The target is a bacterial transcription regulator PadR N-terminal domain-containing protein, whose residues are written without a prefix: MPKEYLGEFEELVLTLVAALQEDAYGAAITDEIENRLKREVNLSAVHVTLYRLQDKGFIKSALGGATGERGGRRKRIYTVTSAGMAMLRAMKEARLDLWKMIPQLKTSGA

The starting antibody Fv, with its heavy (H:) and light (L:) chains each numbered sequentially, is: VH: QVQLQESGPGLVKPSETLSLTCTVSGFSVDRALWHWVRQAPGKGLEWLGVIPPGGEGLYNTPFTSRLTISVDTSKNQFSLKLSSVTAADTAVYYCARESDRAFDHWGQGTLVTVSS VL: EIVLTQSPDFQSVTPKEKVTITCRASQSVLSYLHWYQQKPDQSPKLLIKHASQLVSGIPSRFSGSGSGTDFTLTINSLEAEDAATYYCQQTNSFPITFGQGTKLEIK

Structure prediction before any mutation:
Amino acid sequence: MPKEYLGEFEELVLTLVAALQEDAYGAAITDEIENRLKREVNLSAVHVTLYRLQDKGFIKSALGGATGERGGRRKRIYTVTSAGMAMLRAMKEARLDLWKMIPQLKTSGA
Amino acid sequence: QVQLQESGPGLVKPSETLSLTCTVSGFSVDRALWHWVRQAPGKGLEWLGVIPPGGEGLYNTPFTSRLTISVDTSKNQFSLKLSSVTAADTAVYYCARESDRAFDHWGQGTLVTVSS
Amino acid sequence: EIVLTQSPDFQSVTPKEKVTITCRASQSVLSYLHWYQQKPDQSPKLLIKHASQLVSGIPSRFSGSGSGTDFTLTINSLEAEDAATYYCQQTNSFPITFGQGTKLEIK
Repeated sequence: MPKEYLGEFEELVLTLVAALQEDAYGAAITDEIENRLKREVNLSAVHVTLYRLQDKGFIKSALGGATGERGGRRKRIYTVTSAGMAMLRAMKEARLDLWKMIPQLKTSGA
Repeated sequence: QVQLQESGPGLVKPSETLSLTCTVSGFSVDRALWHWVRQAPGKGLEWLGVIPPGGEGLYNTPFTSRLTISVDTSKNQFSLKLSSVTAADTAVYYCARESDRAFDHWGQGTLVTVSS
Repeated sequence: EIVLTQSPDFQSVTPKEKVTITCRASQSVLSYLHWYQQKPDQSPKLLIKHASQLVSGIPSRFSGSGSGTDFTLTINSLEAEDAATYYCQQTNSFPITFGQGTKLEIK
């Protein structure tokens, strides 16, 4: 059992790293937050959060191939580690357990 | 052992740009979050901003228009530039490393006085 | 912005006494609350991270507790060398903020 679950923004960023797969870089994550959740987000705040997740061992990164789009600069691509997936799964399960306590959301009358 | 050392002019004229460098030894500047914090004489600690590896700085709200934090990986340094300074910017400036969300290493601090 | 309010602002304490300093956050910071000691003309020194984790090399008379909004730094048997200003810091949310400080003096 994890010592401490992630904060809301950390969980959001970790989820998007997992969801975006090979396209998980800072700007893409920022765009997804803004487009899907309609939340204004500073790209630098996303990068700080990515670093913190990496420092905890939940993600890792590598420089991708250079592209002409950024003047030949490489993008740092993030992937979720097995520890990161375990954290996401644990947080999802904990949330689902709390949802089971909401009588209006029970589908079978459990 | 990780060591941080601030350097730069101790006196800056009003309206000019305050420029400081933090030299990091014993650790790669590419492998941590790096912060600047200041402390006006007799006052508390004020966080200025952070720079992540390979990214741009994130700045405290009052400083977003005047503050730039940058990294020079070839020199293993990170720097602060604060433009349009006034007497209110007189303070001791600290650089710090973030590890596990806390600031575990600090420079010794450098006093910058803004005066005509 | 999360405001951290420390109490007391100042305390004069007899050696060997137990000292308690509190830090109250204006909204939850989970356990991302850290304590620093700053002696005159020195940089801050990390004492406690994550509310209660004592940093290696810090004397065991220092301890921290709390979560959410209410946090406490305790010095169980004050030594003369503990005269300093103490700051709490939250790193849950940007901007990162510090408490206003608590100055301890030895009688």

All structures and outcomes described here are model predictions, and none has been checked by experiment.

Trial 1 introduces H:P52Y and H:E56D into the starting design, the initial reference, and is predicted to be severely damaging. In the reference, H:P52 of CDR-H2 rests against H47 and V48 on a target helix, while the backbone of H:E56 hydrogen-bonds to S44. The variant cannot be placed reliably on the target. Tyrosine may be too large for the proline's space, but the pair does not reveal which substitution is responsible.

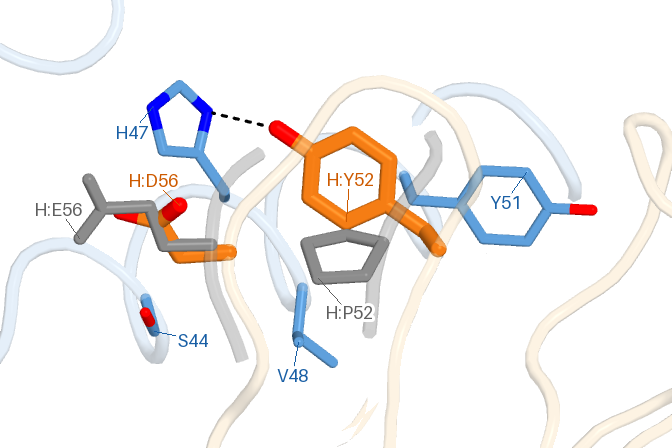
H:P52Y and H:E56D with S44, H47, V48 and Y51; in the close-ups, old side chains are gray, new ones orange and target residues blue. Dashes in these pictures mark polar contacts in a single prediction; the description keeps to bonds found in a majority of the models.

Trial 2, H:G57W, brings a large predicted loss. The glycine hydrogen-bonds to S44 through its backbone, and with tryptophan no dependable binding geometry emerges. A loop whose main chain comes this close to the target probably has little room for an indole ring.

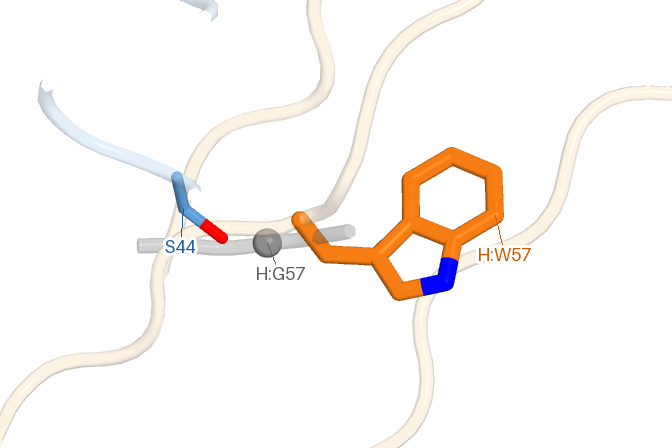
H:G57W, shown with S44.

In trial 3, H:P52E alone is expected to reduce affinity sharply. The proline's contacts with H47 and V48 give way to an uncertain complex. Glutamate would put a charge beside a nonpolar valine and remove the ring that restrains the loop, and either effect could explain the result.

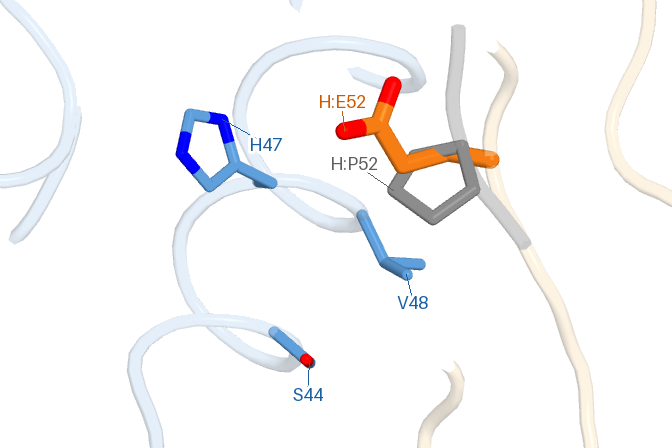
H:P52E beside S44, H47 and V48.

Trial 4 makes L:F94W in CDR-L3 and is far inferior by the score. The phenylalanine lies against V48 and R52, whereas the tryptophan variant has no well-defined placement. Aromatic character is evidently not enough here, and the larger ring may simply not fit.

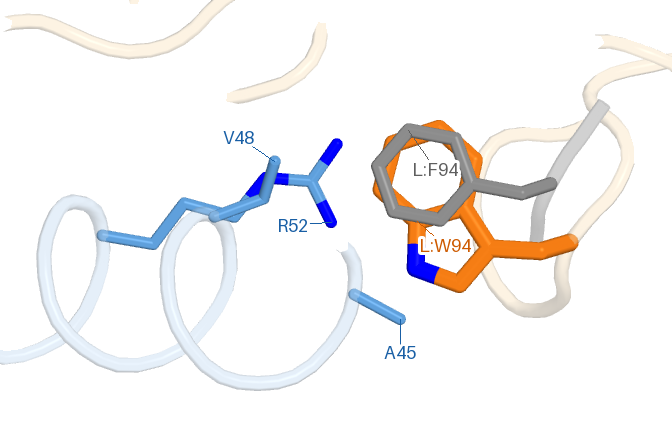
L:F94W with A45, V48 and R52.

Trial 5 combines H:P52N with L:Y32L and is expected to hurt badly. It removes both the proline next to H47 and V48 and the tyrosine that hydrogen-bonds to K56, and the resulting model is too uncertain to show new contacts. The effects cannot be separated, although aromatic, acidic and neutral polar replacements for H:P52 have now all accompanied large losses. The starting design is still the reference.

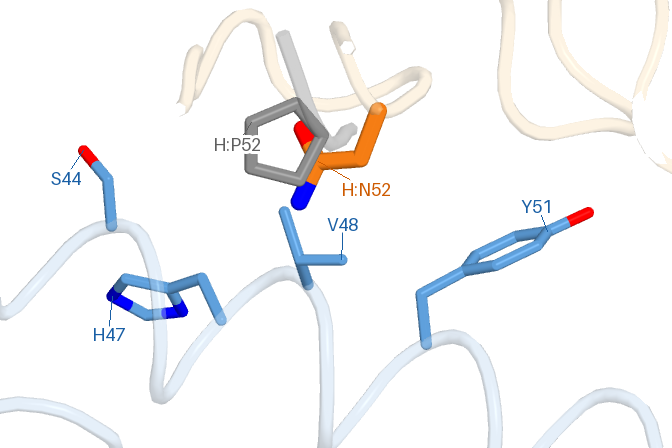
H:P52N with S44, H47, V48 and Y51.

Trial 6 pairs H:R101Y with L:L30R and yields a large predicted gain. In CDR-H3, H:R101 forms a salt bridge with E10 but also lies close to the positive charges of R52 and K56. Tyrosine still reaches E10, now through a hydrogen bond, and lies against both basic residues without repelling them. In CDR-L1, L:L30 only grazes E4 and G7, whereas arginine contacts G7, hydrogen-bonds to the backbone of Y5 and forms its own salt bridge with E10.

In effect, the positive partner of E10 moves from the heavy chain to the light chain, where it can also grip the target's N-terminal loop. This plausibly explains the gain, though neither substitution can be credited alone. Both are carried into the new reference.

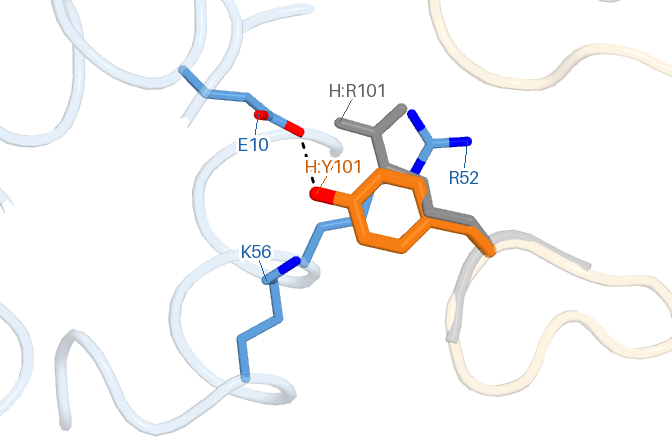
H:R101Y among E10, R52 and K56.

Trial 7 applies H:L33T, H:L58F and L:R30N, a set predicted to be highly damaging. In the reference, H:L33 touches V48, Y51 and R52, H:L58 covers N42, S44 and A45, and L:R30 engages Y5, G7 and E10. No trustworthy complex is obtained for the variant. Threonine offers less nonpolar surface, phenylalanine needs more room, and asparagine cannot form a salt bridge, so any of them may contribute.

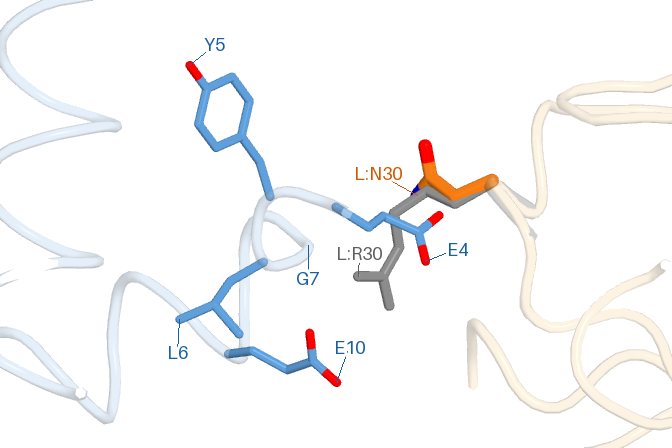
L:R30N with E4, Y5, L6, G7 and E10, the variant superimposed on the earlier design's pose.

Trial 8, comprising H:L58I, H:Y101Q and L:Y32N, is inferior by the score. Isoleucine retains only S44 of the leucine's partners. Glutamine touches R52 and hydrogen-bonds to K56 but lacks the tyrosine's bond to E10, while L:N32 gives up the bond to K56 and finds no lasting replacement. Elsewhere, backbone hydrogen bonds form from H:D100 to D55 and from L:T91 to R52, but those from H:R31 to Y51 and from H:G57 to S44 disappear, as does the contact of H:L33 with R52. The new bonds apparently do not make up for the losses, and the reference stands.

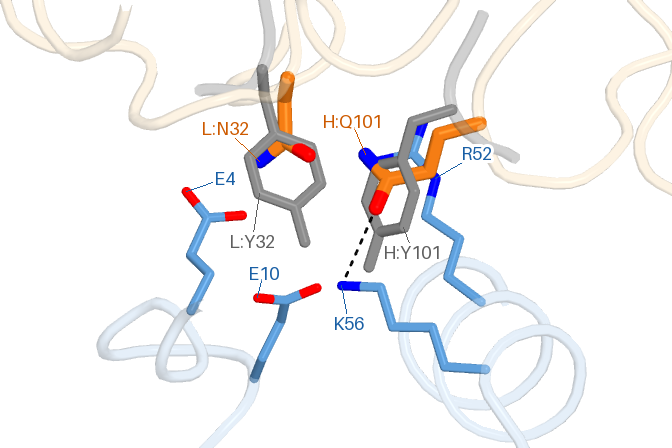
H:Y101Q and L:Y32N with E4, E10, R52 and K56.

Trial 9 joins H:E56A to L:S31R and is expected to reduce affinity. Alanine preserves the backbone bond to S44. L:S31, however, hydrogen-bonds to E4 through both backbone and side chain, and arginine merely leans on that glutamate without forming a salt bridge. The lost bonds are the likelier cause, despite an added backbone bond from L:T91 to R52. An opposite charge need not outperform a small, well-placed hydroxyl.

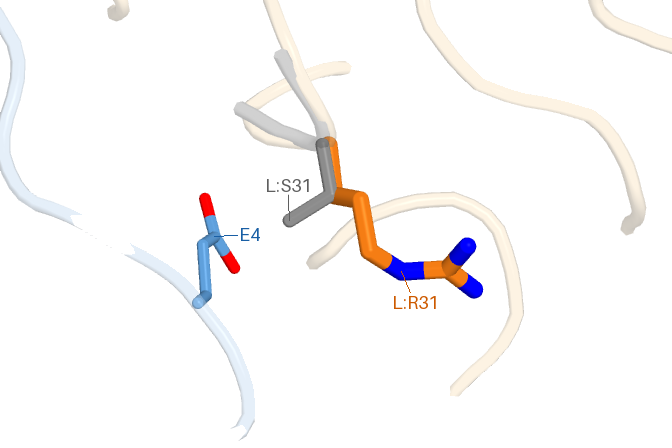
L:S31R next to E4.

Trial 10, H:G55F, is predicted to be advantageous. The glycine makes no persistent contact with the target, whereas phenylalanine settles against H47, and the backbone of H:A32 gains a hydrogen bond to Y51. The ring probably helps by covering histidine surface that glycine cannot reach. Because the substitution is made alone, the gain can be assigned to it, and it joins the reference.

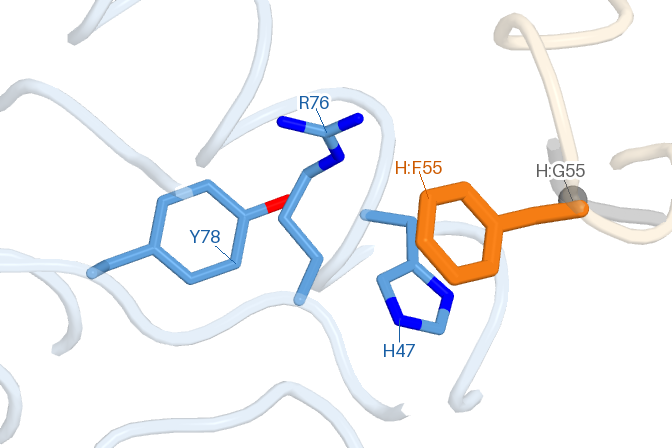
H:G55F with H47, R76 and Y78.

Trial 11 makes H:E56D, which is predicted to be tolerated, with essentially no change. Aspartate keeps the bond to S44, as is reasonable for a contact made by the main chain. The result also suggests that H:P52Y was the main liability in trial 1. The reference retains glutamate.

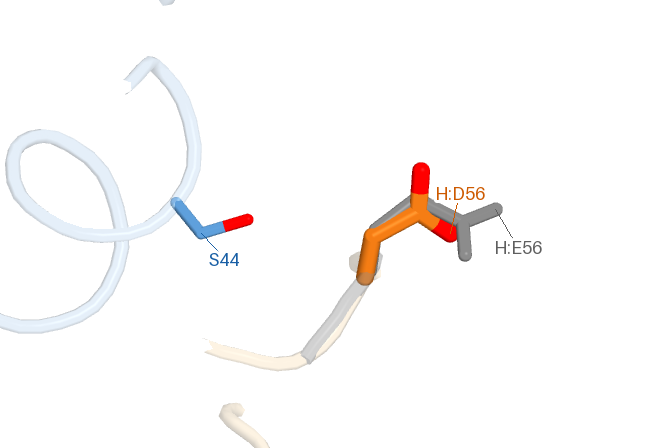
H:E56D, shown with S44.

In trial 12, L:R30F produces a large predicted loss. Arginine holds Y5, G7 and E10, albeit near the like charge of K56, while phenylalanine makes no stable contact. The neighbouring L:S31 also loses its hydrogen bonds to E4, and a new bond from L:Y32 to E10 does not compensate. The arginine thus seems to help seat this part of CDR-L1 as well as making contacts of its own.

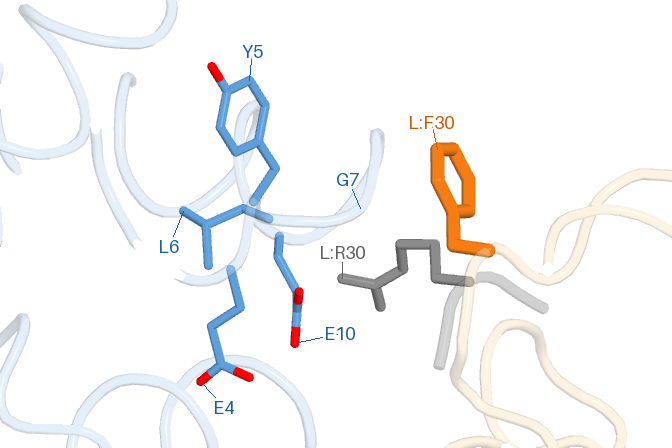
L:R30F with E4, Y5, L6, G7 and E10.

Trial 13, H:G57S, is expected to hurt. The backbone bond to S44 survives and H:D100 gains one to D55, so the contacts do not explain the loss. Since both serine and tryptophan fare worse than glycine, the position may need a tight approach or a backbone conformation that a side chain disfavors.

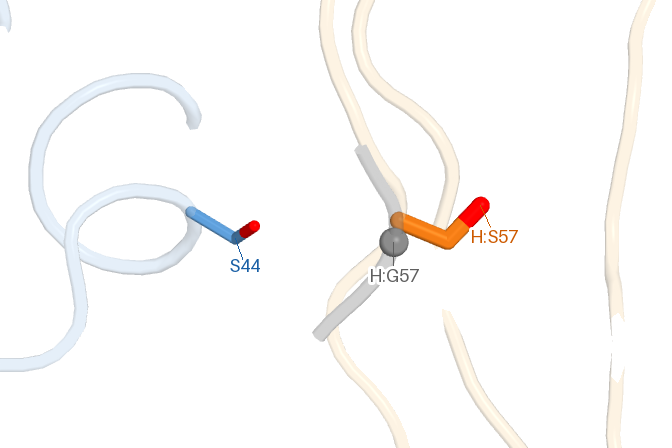
H:G57S beside S44.

Trial 14 makes L:R30K and is far inferior by the score. Lysine keeps the positive charge but only brushes E4, Y5, L6 and G7, with neither the salt bridge to E10 nor the bond to Y5. In the heavy chain, H:R31 and H:A32 lose their backbone bonds to Y51 and H:L33 loses R52, although H:P52 now touches Y51 and the H:D100 backbone bonds to D55. Charge alone appears insufficient at L:30. Arginine's longer reach and broad guanidinium group probably let it engage a backbone carbonyl and a carboxylate at once.

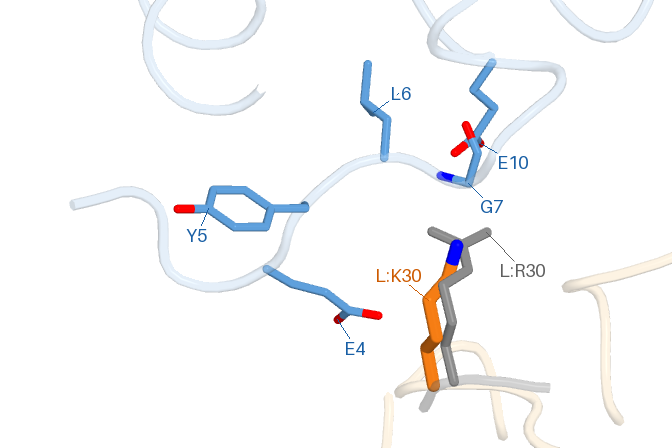
L:R30K with E4, Y5, L6, G7 and E10.

Trial 15 couples H:E56S with L:F94D and is predicted to be damaging. Serine maintains the backbone bond to S44. Aspartate forms a salt bridge with R52 but surrenders the ring's packing against V48 and R52. In addition, H:L58 loses S44, L:R30 trades contact with G7 for E4, and H:D100 gains its backbone bond to D55. Together with trial 4, this suggests that L:94 needs a nonpolar group of suitable size, which a salt bridge does not replace. Neither substitution is adopted from this trial.

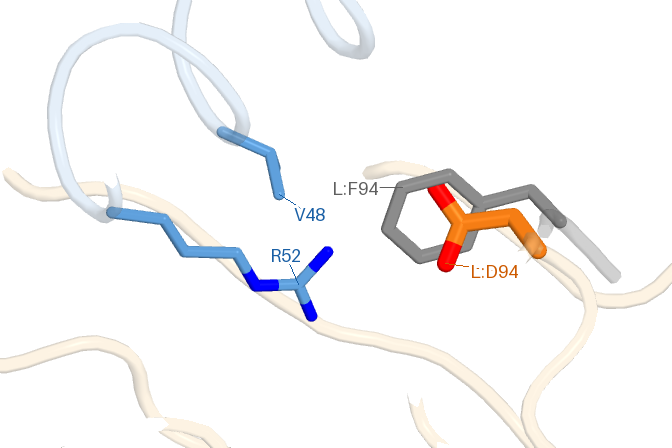
L:F94D with V48 and R52.

Trial 16 brings together H:R31Q, H:E56S and L:Y32K and is expected to enhance affinity. Both heavy-chain positions keep their backbone bonds, to Y51 and S44 respectively. At L:32, the tyrosine's hydrogen bond to K56 is exchanged for a salt bridge from lysine to E4. L:R30 also gains contact with E4 and the L:T91 backbone bonds to R52, while H:L33 loses its contact with R52. Fuller engagement of the acidic E4 is a plausible source of the gain, but no substitution is isolated. All three enter the reference.

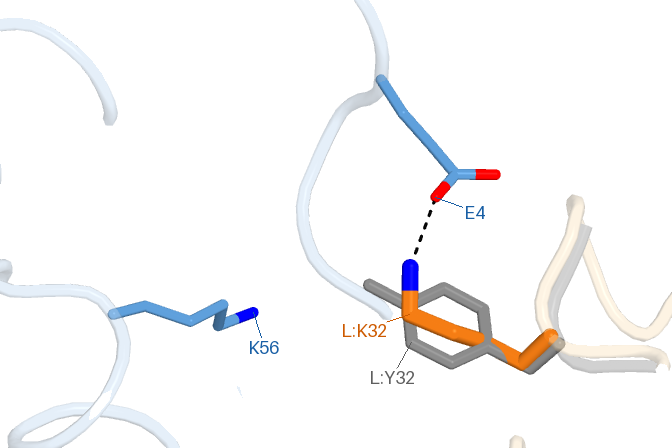
L:Y32K with E4 and K56.

Trial 17, H:V50F with L:R30K, results in a large predicted loss. The valine has only marginal contact with V48, while the arginine spans E4 through G7 and pairs with E10. The variant's position on the target is unresolved. Given trial 14, the lysine could account for the outcome by itself, so little can be concluded about phenylalanine at H:50.

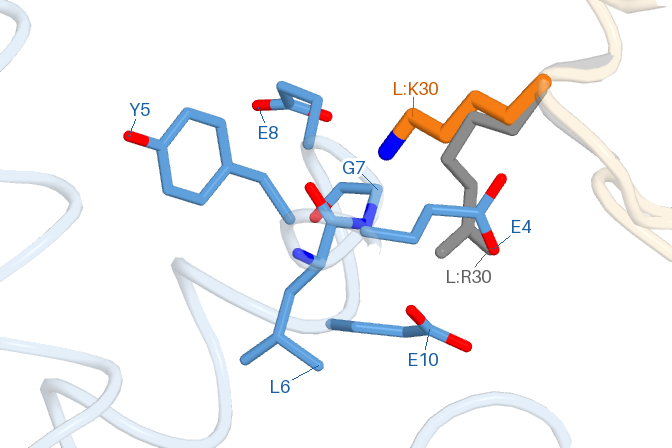
L:R30K with E4, Y5, L6, G7, E8 and E10, the variant overlaid on the earlier design's pose.

Trial 18 introduces H:L33F and L:S31G and is predicted to be strongly damaging. The leucine sits against V48 and Y51, and the serine hydrogen-bonds to E4; with both replaced, the model finds no convincing complex. Phenylalanine may crowd the helix, while glycine removes a hydroxyl and may loosen CDR-L1. Their shares are unknown, and neither is kept.

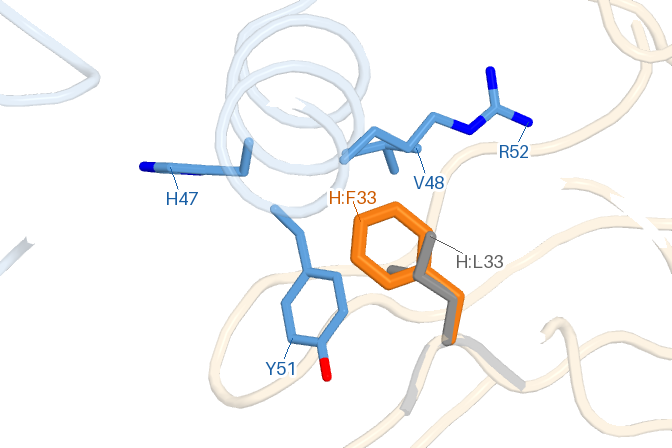
L33F on the heavy chain (H:L33F) with H47, V48, Y51 and R52, the variant placed on the earlier design's pose.

The best design overall is that of trial 16, which is far superior to the start by the score and has a confidently modelled interface. It carries H:R31Q, H:G55F, H:E56S, H:R101Y, L:L30R and L:Y32K: VH: QVQLQESGPGLVKPSETLSLTCTVSGFSVDQALWHWVRQAPGKGLEWLGVIPPGFSGLYNTPFTSRLTISVDTSKNQFSLKLSSVTAADTAVYYCARESDYAFDHWGQGTLVTVSS VL: EIVLTQSPDFQSVTPKEKVTITCRASQSVRSKLHWYQQKPDQSPKLLIKHASQLVSGIPSRFSGSGSGTDFTLTINSLEAEDAATYYCQQTNSFPITFGQGTKLEIK

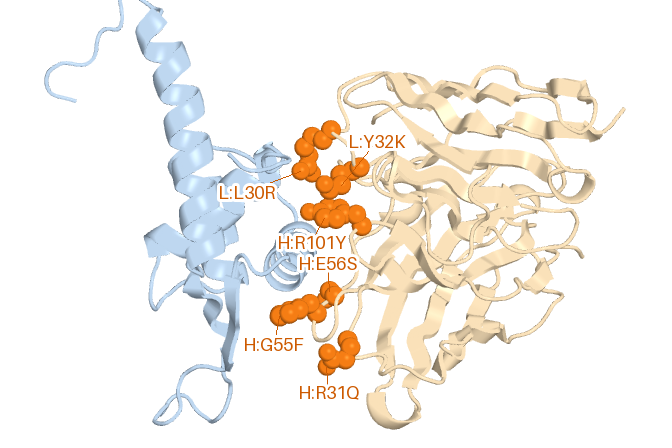
The whole final complex, with the target in pale blue, the binder in pale orange and the side chains that differ from the start as orange spheres.

At the target's acidic N-terminal region, the predictions favor precisely placed basic and polar groups from CDR-L1. The clearest preference is for arginine at L:30, which links the Y5 backbone to E10 and for which neither lysine nor phenylalanine stands in. Serine at L:31 and lysine at L:32 engage E4, although their support comes from combined substitutions. Beside the basic R52 and K56, the favored design has a neutral tyrosine at H:101 that both packs and hydrogen-bonds, with H:E98 supplying a countercharge to R52.

Along the helical surface from S44 to R52, the predictions favor closely fitted nonpolar side chains: proline at H:52 and phenylalanine at L:94 against V48, phenylalanine at H:55 against H47 and, on less direct evidence, leucines at H:33 and H:58. Backbone bonds to S44 and Y51 complete the interface, with H:56 accepting several side chains and H:57 best left as glycine. The changes to avoid are adding bulk where packing already exists, trading that packing for charge, and assuming that one basic residue can do the work of another.